# Side-chain recognition in a minibinder against a MerR family regulator

The target was a MerR family transcriptional regulator from Bacillaceae.

Target sequence: MFCRTVTFDCILSKLYNSNTIYLKWGGLSLGIEYRIGELAEIAQVSKRTIDYYTKLGLLEAKRSESNYRYYSTEAIETLRFIEHCKKMRISLEEIKDLLQTNYNQKNCVFEQIQQISNQMIELEAKLAQLVPVISDMNDCDKNALVDSLSHHTFPLFETLKHFVK

Starting minibinder sequence: MESKETKKAKKEIEKLLKKGEKKLAKKKGLLAKFEKAILKLFAAGFAVFKELAPDNVEIFERLRKQLAEFVNN

Predicted complex (target, then binder):
Amino acid sequence: MFCRTVTFDCILSKLYNSNTIYLKWGGLSLGIEYRIGELAEIAQVSKRTIDYYTKLGLLEAKRSESNYRYYSTEAIETLRFIEHCKKMRISLEEIKDLLQTNYNQKNCVFEQIQQISNQMIELEAKLAQLVPVISDMNDCDKNALVDSLSHHTFPLFETLKHFVK
Amino acid sequence: MESKETKKAKKEIEKLLKKGEKKLAKKKGLLAKFEKAILKLFAAGFAVFKELAPDNVEIFERLRKQLAEFVNN
């Protein structure tokens, strides 16, 4: 049974295609409208999740003159960003702050990948700074931290493996 | 006391980290930077666990398996 694996090539293709559509049409929605079911299929996210993010203000739903909800192409990029952040265990509150930052700047998916890369470098640096502190700890204190640190570390590594082929 | 299994897992992790560095050294661009950051994060986690739980075979076998999937795929 094949499990669908998200790879750099797959991520890049999706990001490039969305970015190409956006750039080609000057950043306007281009008249492309998605109802919640169409958006869910394209973004591979449940309708319930899309509705939840809309209620939280992470997504913008638009209303037609006929009063049905629709989403623009930008919602696809926002959903992909949210789902990647969740895989990295970033809280919804932090995701909201990141989206507001990107909203105030020219939104570029590659800039988002660069920001995530920088955050991982900062995390690596903090972990490296812990090594000498841990070496000075007694065995009792070390044992108390093993379960807590492994509880957070291994799900992160599990998530990160999805960014390879 | 460090078991033979733990010592073997640590050696394999070191091999995989070196293999990943070689594989990524040829790559340029944003995606390559991102992959290198992931590999460095594996190395930092390895260093932390070597100090925190140097004899825990389960931790190093889990880390080895995940790193192998990252490097060999």
């Amino acid at each position: 049974m094949f499990c669908r694996t998200v790879t750099f090539d797959c991520i890049l293709s999706k990001l490039y295609n969305s970015n190409t559509i956006y750039l080609k049409w000057g950043g306007l929605s281009l008249g492309i409208e998605y109802r919640i079911g169409e958006l869910a299929e394209i973004a591979q996210v449940s309708k319930r999740t899309i509705d939840y993010y809309t209620k939280l203000g992470l997504l913008e739903a638009k209303r037609s003159e006929s009063n049905y909800r629709y989403y623009s192409t930008e919602a696809i990029e926002t959903l992909r960003f949210i789902e990647h952040c969740k895989k990295m265990r970033i809280s919804l509150e932090e995701i909201k702050d990141l989206l507001q930052t990107n909203y105030n700047q020219k939104n570029c998916v590659f800039e988002q990948i660069q920001q995530i890369s920088n955050q991982m470098i900062e995390l690596e640096a903090k972990l490296a700074q812990l090594v000498p502190v841990i070496s000075d700890m007694n065995d009792c204190d070390k044992n108390a931290l093993v379960d807590s640190l492994s509880h957070h570390t291994f799900p992160l590594f599990e998530t990160l493996k999805h960014f390879v082929k | 006391m460090e078991s033979k299994e733990t010592k073997k897992a640590k050696k394999e992790i070191e091999k995989l980290l070196k293999k990943g560095e070689k594989k990524l050294a040829k790559k340029k661009g944003l995606l390559a930077k991102f992959e290198k950051a992931i590999l460095k994060l594996f190395a930092a986690g390895f260093a932390v666990f070597k100090e925190l739980a140097p004899d825990n075979v389960e931790i190093f076998e889990r880390l080895r398996k995940q790193l192998a999937e990252f490097v060999n795929n």

All structures and binding outcomes here were computed predictions, untested by experiment.

Candidate 1. The edit L31K changed a leucine in helix 2 of the starting binder, which had no reliable placement on the target. Its predicted binding was judged far better, and it became the current lead. K31 lay against target V164 and hydrogen-bonded to its backbone. Lysine probably suited this spot because it combines a hydrocarbon stem with a polar tip that leucine lacks.

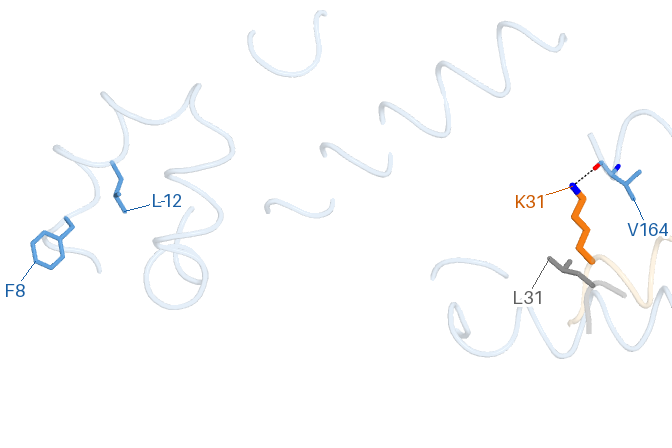
L31K near target F8, L12 and V164, with the old side chain gray, the new one orange and target residues blue. Throughout, dashed lines are the polar contacts of just the one model drawn; some don't hold up in repeat predictions, and the text doesn't count them.

Candidate 2. L30P and E51D altered opposite ends of helix 2, where L30 had touched target F110, I113 and Q114, and E51 had met target V131, I134 and K142. With these edits, the binder was predicted to bind far less tightly than the current lead. No dependable pose remained. Proline may have distorted the helix, or the shorter aspartate may have fallen short of its partners.

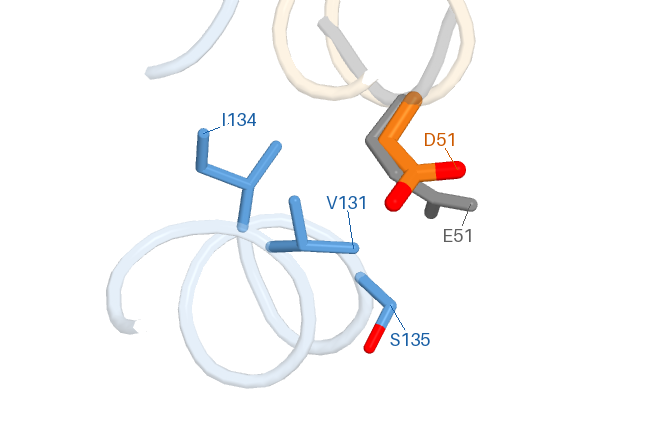
E51D beside target V131, I134 and S135.

Candidate 3. F49E, L52W, R62E and Q66W came together. In helix 2, F49 had covered target L149, S150 and F154, and L52 target I134, K142, L145 and V146; in helix 3, R62 and Q66 had contacted target F154. Affinity was estimated to be far below that of the current lead, and the binder could not be placed with confidence. Charge on a greasy surface and crowding by tryptophan were both plausible causes.

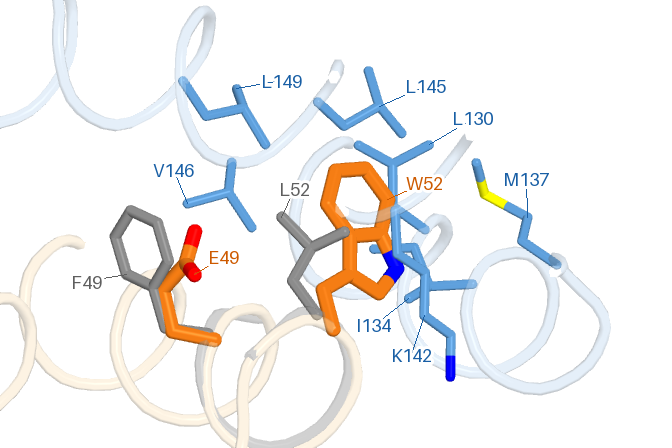
L52W and F49E among target I134, K142, L145, V146 and L149.

Candidate 4. F34L removed a helix 2 ring that had rested on target I116, M120, L160, F163 and V164, while R62M changed a neighbor of target F154. Following these edits, the modelled complex showed impaired binding. L34 kept target F163 and V164 but traded the others for I113 and S117, and M62 still met target F154. Leucine may have filled the site less well, although this pair alone could not establish that.

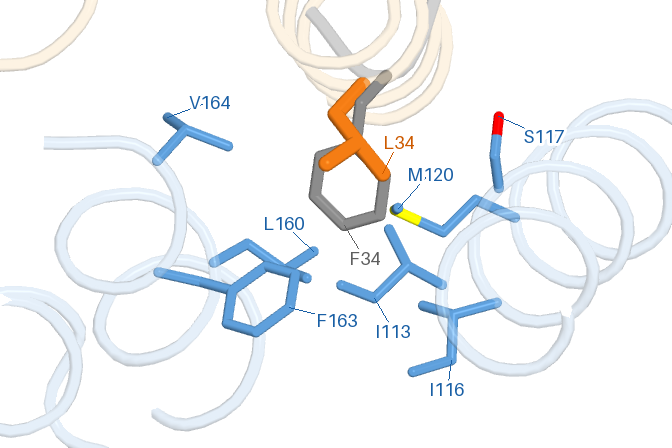
F34L with target I113, I116, S117, M120, L160, F163 and V164.

Candidate 5. K33Y and A37L lay a turn apart in helix 2, where K33 had grazed target S117 and N118 and A37 had touched target M120. Applied to the current lead, they strongly favored predicted binding, and both were carried forward. Y33 hydrogen-bonded to target S117, and L37 spread across target S117, M120 and I121. Binder Q66 gained hydrogen bonds to target E158 and K161, although binder K31 loosened from target V164. Fuller coverage of the target helix probably helped, with neither edit credited alone.

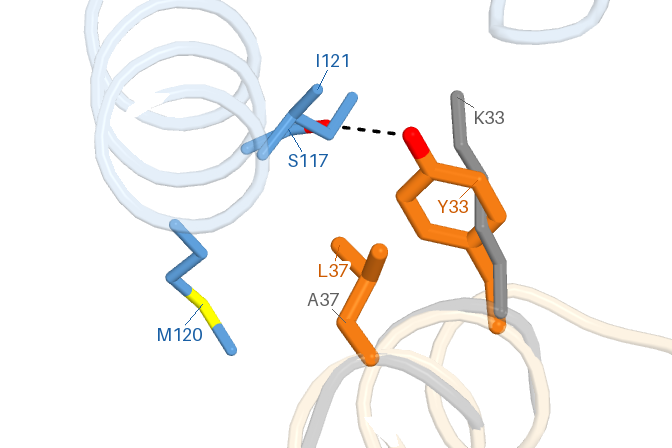
A37L and K33Y facing target S117, M120 and I121.

Candidate 6. K28S changed a loop residue with no lasting target contact, and K40R a helix 2 lysine that had only brushed target E124. Predicted affinity was maintained, and the current lead stayed in place. S28 found no steady partner, while R40 formed a salt bridge with target E124. The cost of removing water from both charges may have offset their attraction.

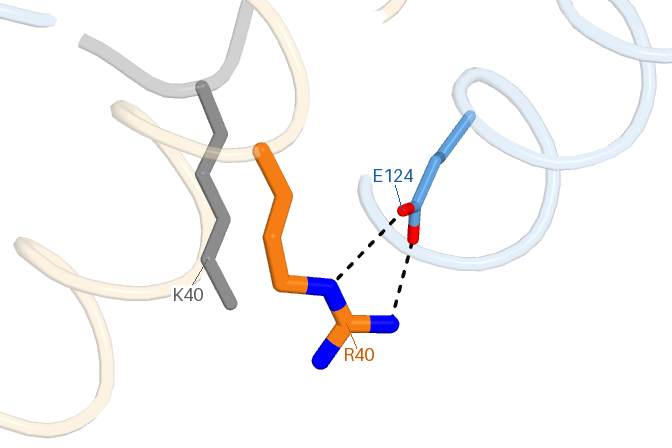
K40R opposite target E124.

Candidate 7. L30N replaced a leucine touching target L12 and I113, while I59W, L63W and Q66W enlarged three helix 3 residues gathered around target F154. Computed binding was judged far worse than that of the current lead. N30 now bonded to the backbone of target W25 and L28. W63 and W66 still reached target F154, but W59 left it, and binder L37 and L41 lost target M120. The added bulk and the loss of a nonpolar contact may together have shifted the binder.

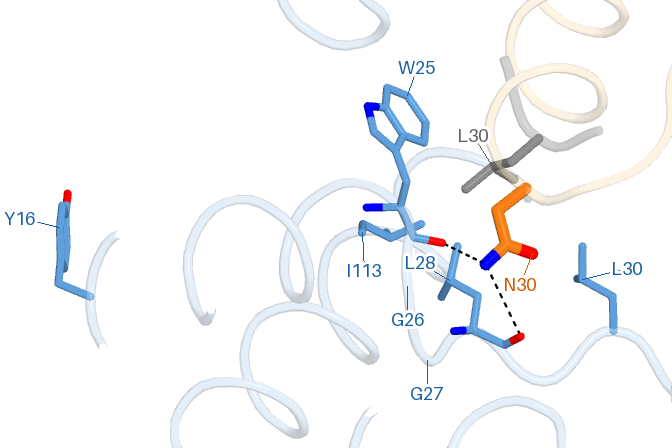
L30N with target W25, L28, L30 and I113.

Candidate 8. Y33F removed the hydroxyl from the tyrosine bonded to target S117, and L63Q replaced a leucine lying on target F154 and F157. With both, the modelled binder appeared to bind less tightly. F33 touched target M88 and S117 without a hydrogen bond, and Q63 kept only target F154. Either the missing bond or a polar amide beside aromatic rings could have been responsible.

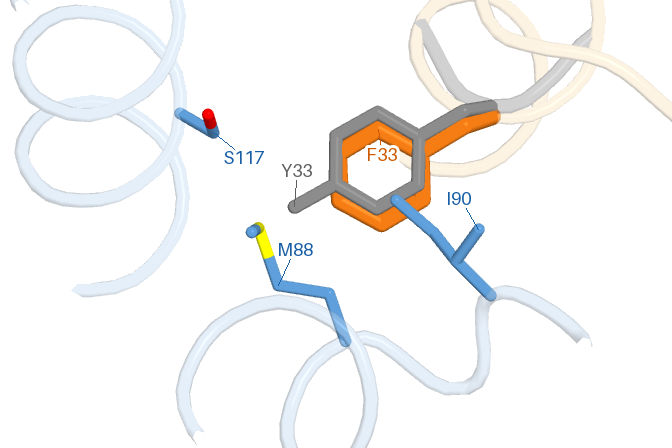
Y33F near target M88, I90 and S117.

Candidate 9. L41F altered a helix 2 residue seated on target M120, L123 and E124, and Q66I replaced the glutamine bonded to target F154, E158 and K161. Affinity was estimated to be lower than that of the current lead. F41 reached target L127, L156, F157 and L160 but left M120 and E124, while I66 made only packing contacts. The extra nonpolar contact apparently did not repay what was lost.

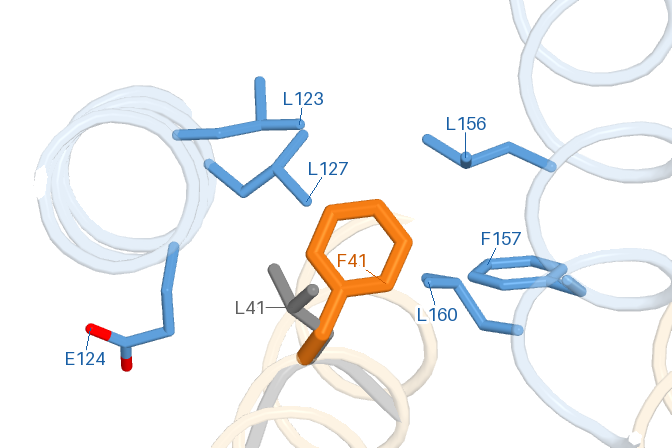
L41F among target L123, E124, L127, L156, F157 and L160.

Candidate 10. K40R was made alone, at the lysine that skimmed target E124. Following this edit, the complex showed essentially unchanged binding in the prediction, and the current lead was retained. The salt bridge to target E124 formed again, while binder F49 lost target F154. As in candidate 6, a new ion pair seemed to bring no net advantage.

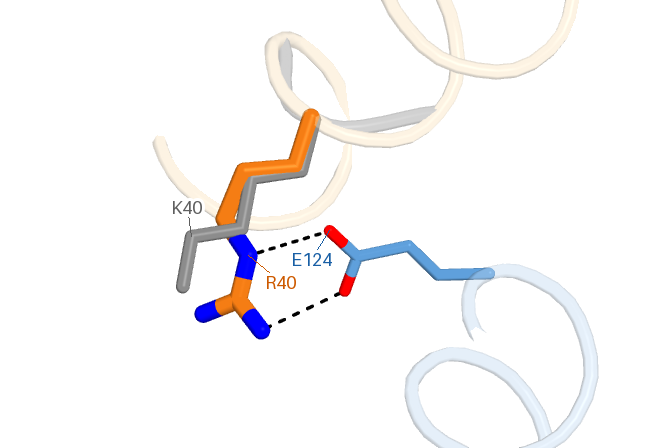
K40R next to target E124.

Candidate 11. L41M and L63E replaced two leucines, the first against target M120, L123 and E124 and the second against target F154 and F157. Applied to the current lead, they strongly disfavored predicted binding. M41 kept those partners and added target F157 and L160, whereas E63 lost target F157. A carboxylate against this aromatic patch was the likelier cause, in keeping with candidate 8, although neither candidate isolated position 63.

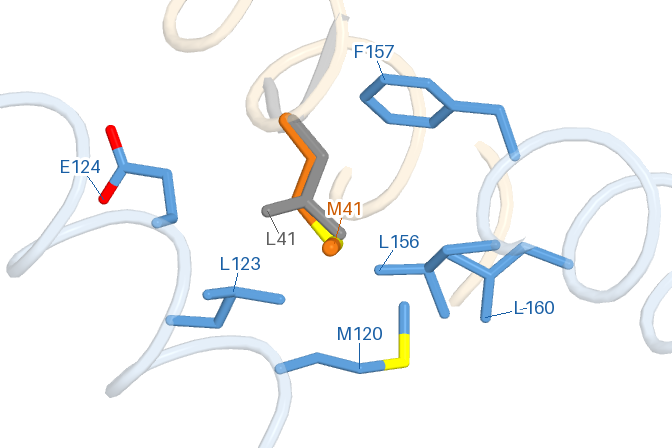
L41M with target M120, L123, E124, F157 and L160.

Candidate 12. Y33Q, E35W, I38R and K40R all fell in helix 2. Y33 had bonded to target S117, E35 had touched target V164, I38 had rested on target L160 and V164, and K40 had grazed target E124. Predicted affinity decreased sharply relative to the current lead, and no credible pose emerged. Arginine in the nonpolar site of I38 was a reasonable suspect, but the four edits could not be separated.

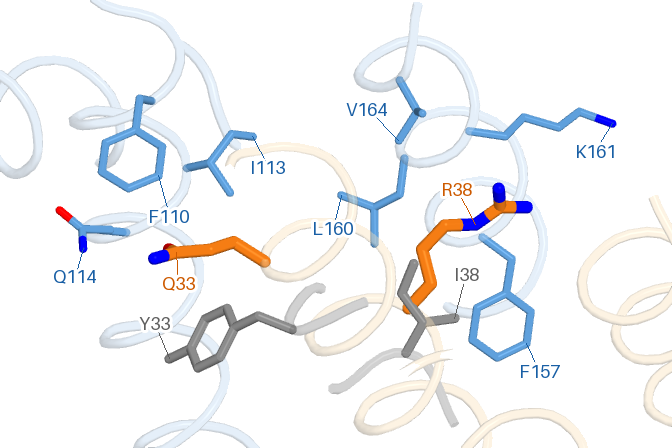
Y33Q and I38R with target I113, Q114, F157, L160 and V164.

Candidate 13. K31D and E69K reversed two charges. K31 had lightly touched target V164, and E69, in helix 3, had paired with target K161 while lying near target E158. Modelled binding was judged far worse than that of the current lead, and the binder's position became uncertain. Aspartate cannot donate a hydrogen bond as lysine did in candidate 1, and K69 may have repelled target K161; either could have mattered.

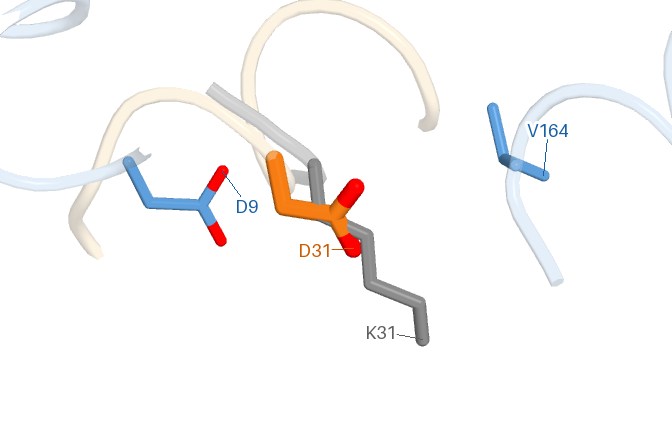
K31D near target D9 and V164.

Candidate 14. F34L was made alone, removing a ring that now spanned target I113, I116, S117, M120 and F163. With this edit, the binder was predicted to bind less tightly. L34 reached only target F163 and V164, and the neighboring Y33 lost its hydrogen bond to target S117. The ring therefore seemed both to fill a broad hydrophobic site and to steady its neighbor.

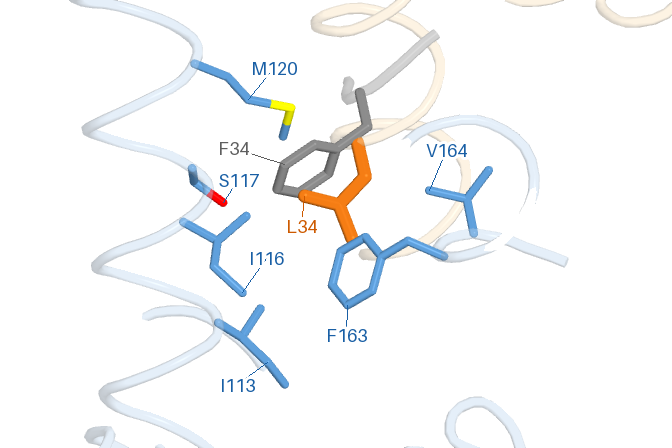
F34L amid target I113, I116, S117, M120, F163 and V164.

Candidate 15. F34L, at the same hydrophobic site, was joined by E69D, which shortened the acid paired with target K161. Estimated affinity was lower than that of the current lead. D69 kept the salt bridge, but L34 again met only target F163 and V164, and binder Y33 again lost its bond. Removal of the ring was probably explanation enough.

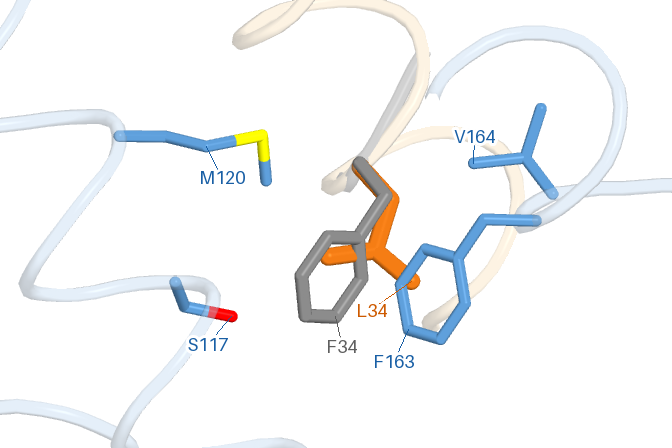
F34L beside target S117, M120, F163 and V164.

Candidate 16. G29L, F34L, V48M and Q66L were combined. Loop residue G29 had lacked a steady partner, F34 had filled the site around target M120, V48 had touched target L127, and Q66 had bonded to target F154, E158 and K161. Following these edits, the computed complex showed severely impaired binding, with no trustworthy pose. Losing the glutamine's side-chain bonds or the loop's flexibility may have compounded the cost of F34L.

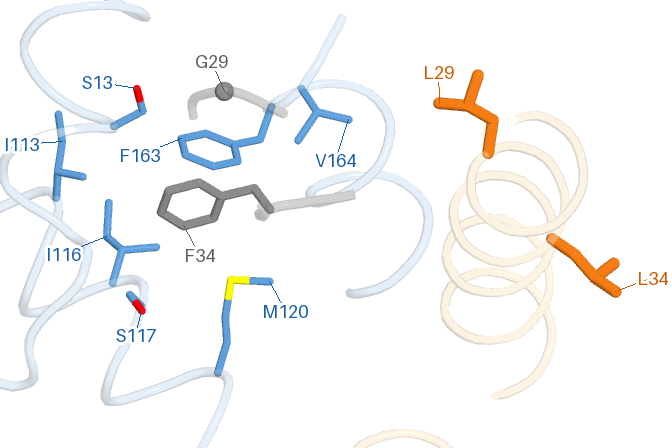
F34L and G29L with target S13, I113, M120 and F163.

Candidate 17. K28S, E35K, K40R and G45V came together. K28 had made no stable contact; in helix 2, E35 had touched target V164, while K40 and G45 had scarcely reached target E124 and L127, respectively. Applied to the current lead, the edits favored predicted binding, and all four were carried forward. V45 settled against target T153 and F157, K35 kept target V164, and R40 paired with target E124. Since K28S and K40R had been neutral, the gain probably came from valine filling the space beside glycine, from the charge reversal at position 35, or from both.

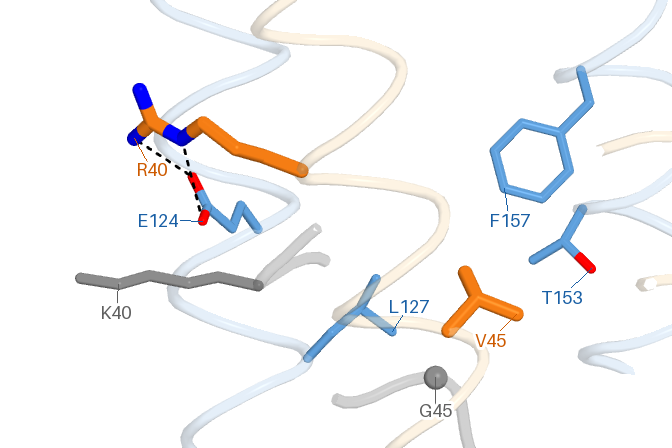
G45V and K40R facing target E124, L127, T153 and F157.

Candidate 18. K31F replaced a lysine that now touched target V164 and bonded to the backbone of target K165, and L52Q a leucine nestled among target I134, K142, L145 and V146. Expected affinity decreased greatly relative to the current lead. F31 turned to target F110, and Q52 lost target L145 and V146. Each edit appeared to mismatch its site, one removing a hydrogen-bond donor and the other bringing an amide into a greasy patch.

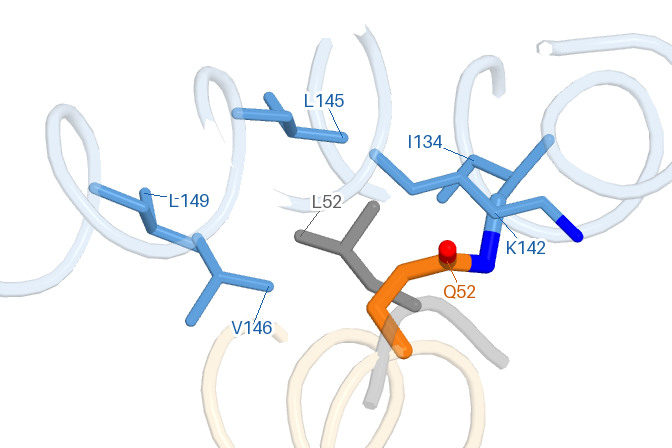
L52Q among target I134, K142, L145, V146 and L149.

Candidate 19. K31M, R40H, L41Y and F42W altered helix 2. K31 had bonded to target K165, R40 had paired with target E124, L41 had covered target M120, L123, E124 and F157, and F42 had touched target F157. Predicted binding was judged far worse than that of the current lead. M31 lost the backbone bond, H40 exchanged the salt bridge for a hydrogen bond, Y41 moved toward target L127 and L156, and W42 stayed on target F157. Weaker polar contacts and crowding by larger rings may both have contributed.

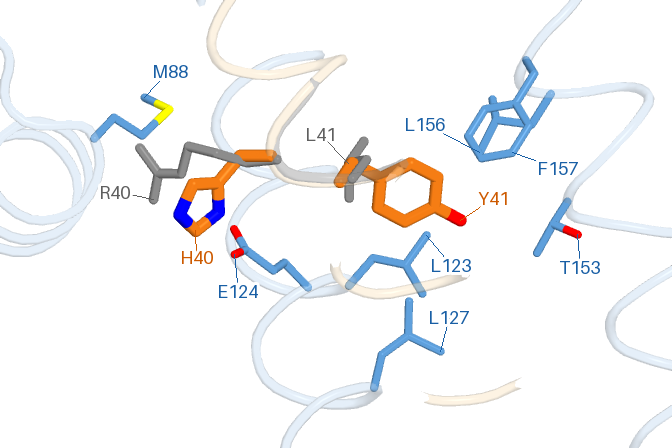
L41Y and R40H with target M88, L123, E124, L127, L156 and F157.

The best design was candidate 17, carrying K28S, L31K, K33Y, E35K, A37L, K40R and G45V. It had a confidently modelled interface and was predicted to bind far better than the start.

Final sequence: MESKETKKAKKEIEKLLKKGEKKLAKKSGLKAYFKKLILRLFAAVFAVFKELAPDNVEIFERLRKQLAEFVNN

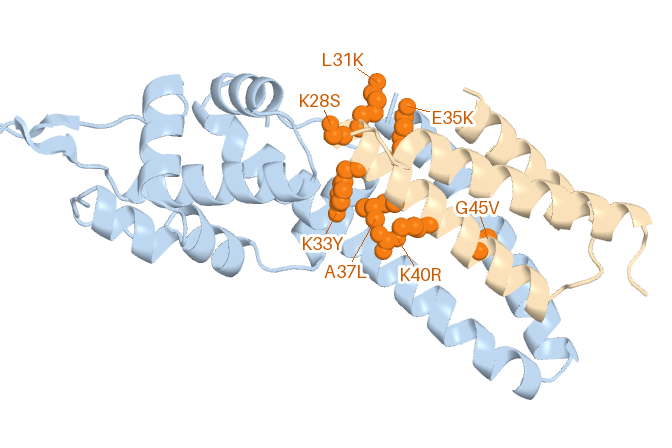
The final complex, with the target pale blue, the binder pale orange and side chains that differ from the start as orange spheres.

The predictions favored a continuous nonpolar face along binder helix 2: F34 and L37 around target M120, I38 on target L160, L41, F42 and V45 around target F157, F49 on target L149, and L52 against target L145 and V146. Binder L63 extended this face to target F154. The clearest single preference was for phenylalanine over leucine at position 34; most others were inferred from combined edits.

Around that face, the predictions favored hydrogen-bonding side chains: lysine at binder position 31 by the target's C-terminal backbone, tyrosine at 33 for target S117, and glutamine at 66 for target F154 and E158. An acid at 69 complemented target K161, while lysine and arginine served equally at 40. Disfavored combinations put polar or charged residues at binder positions 30, 38, 49, 52 or 63, placed aromatic rings at 41, loaded helix 3 with tryptophan, introduced proline into helix 2, or reversed the charges at 31 and 69.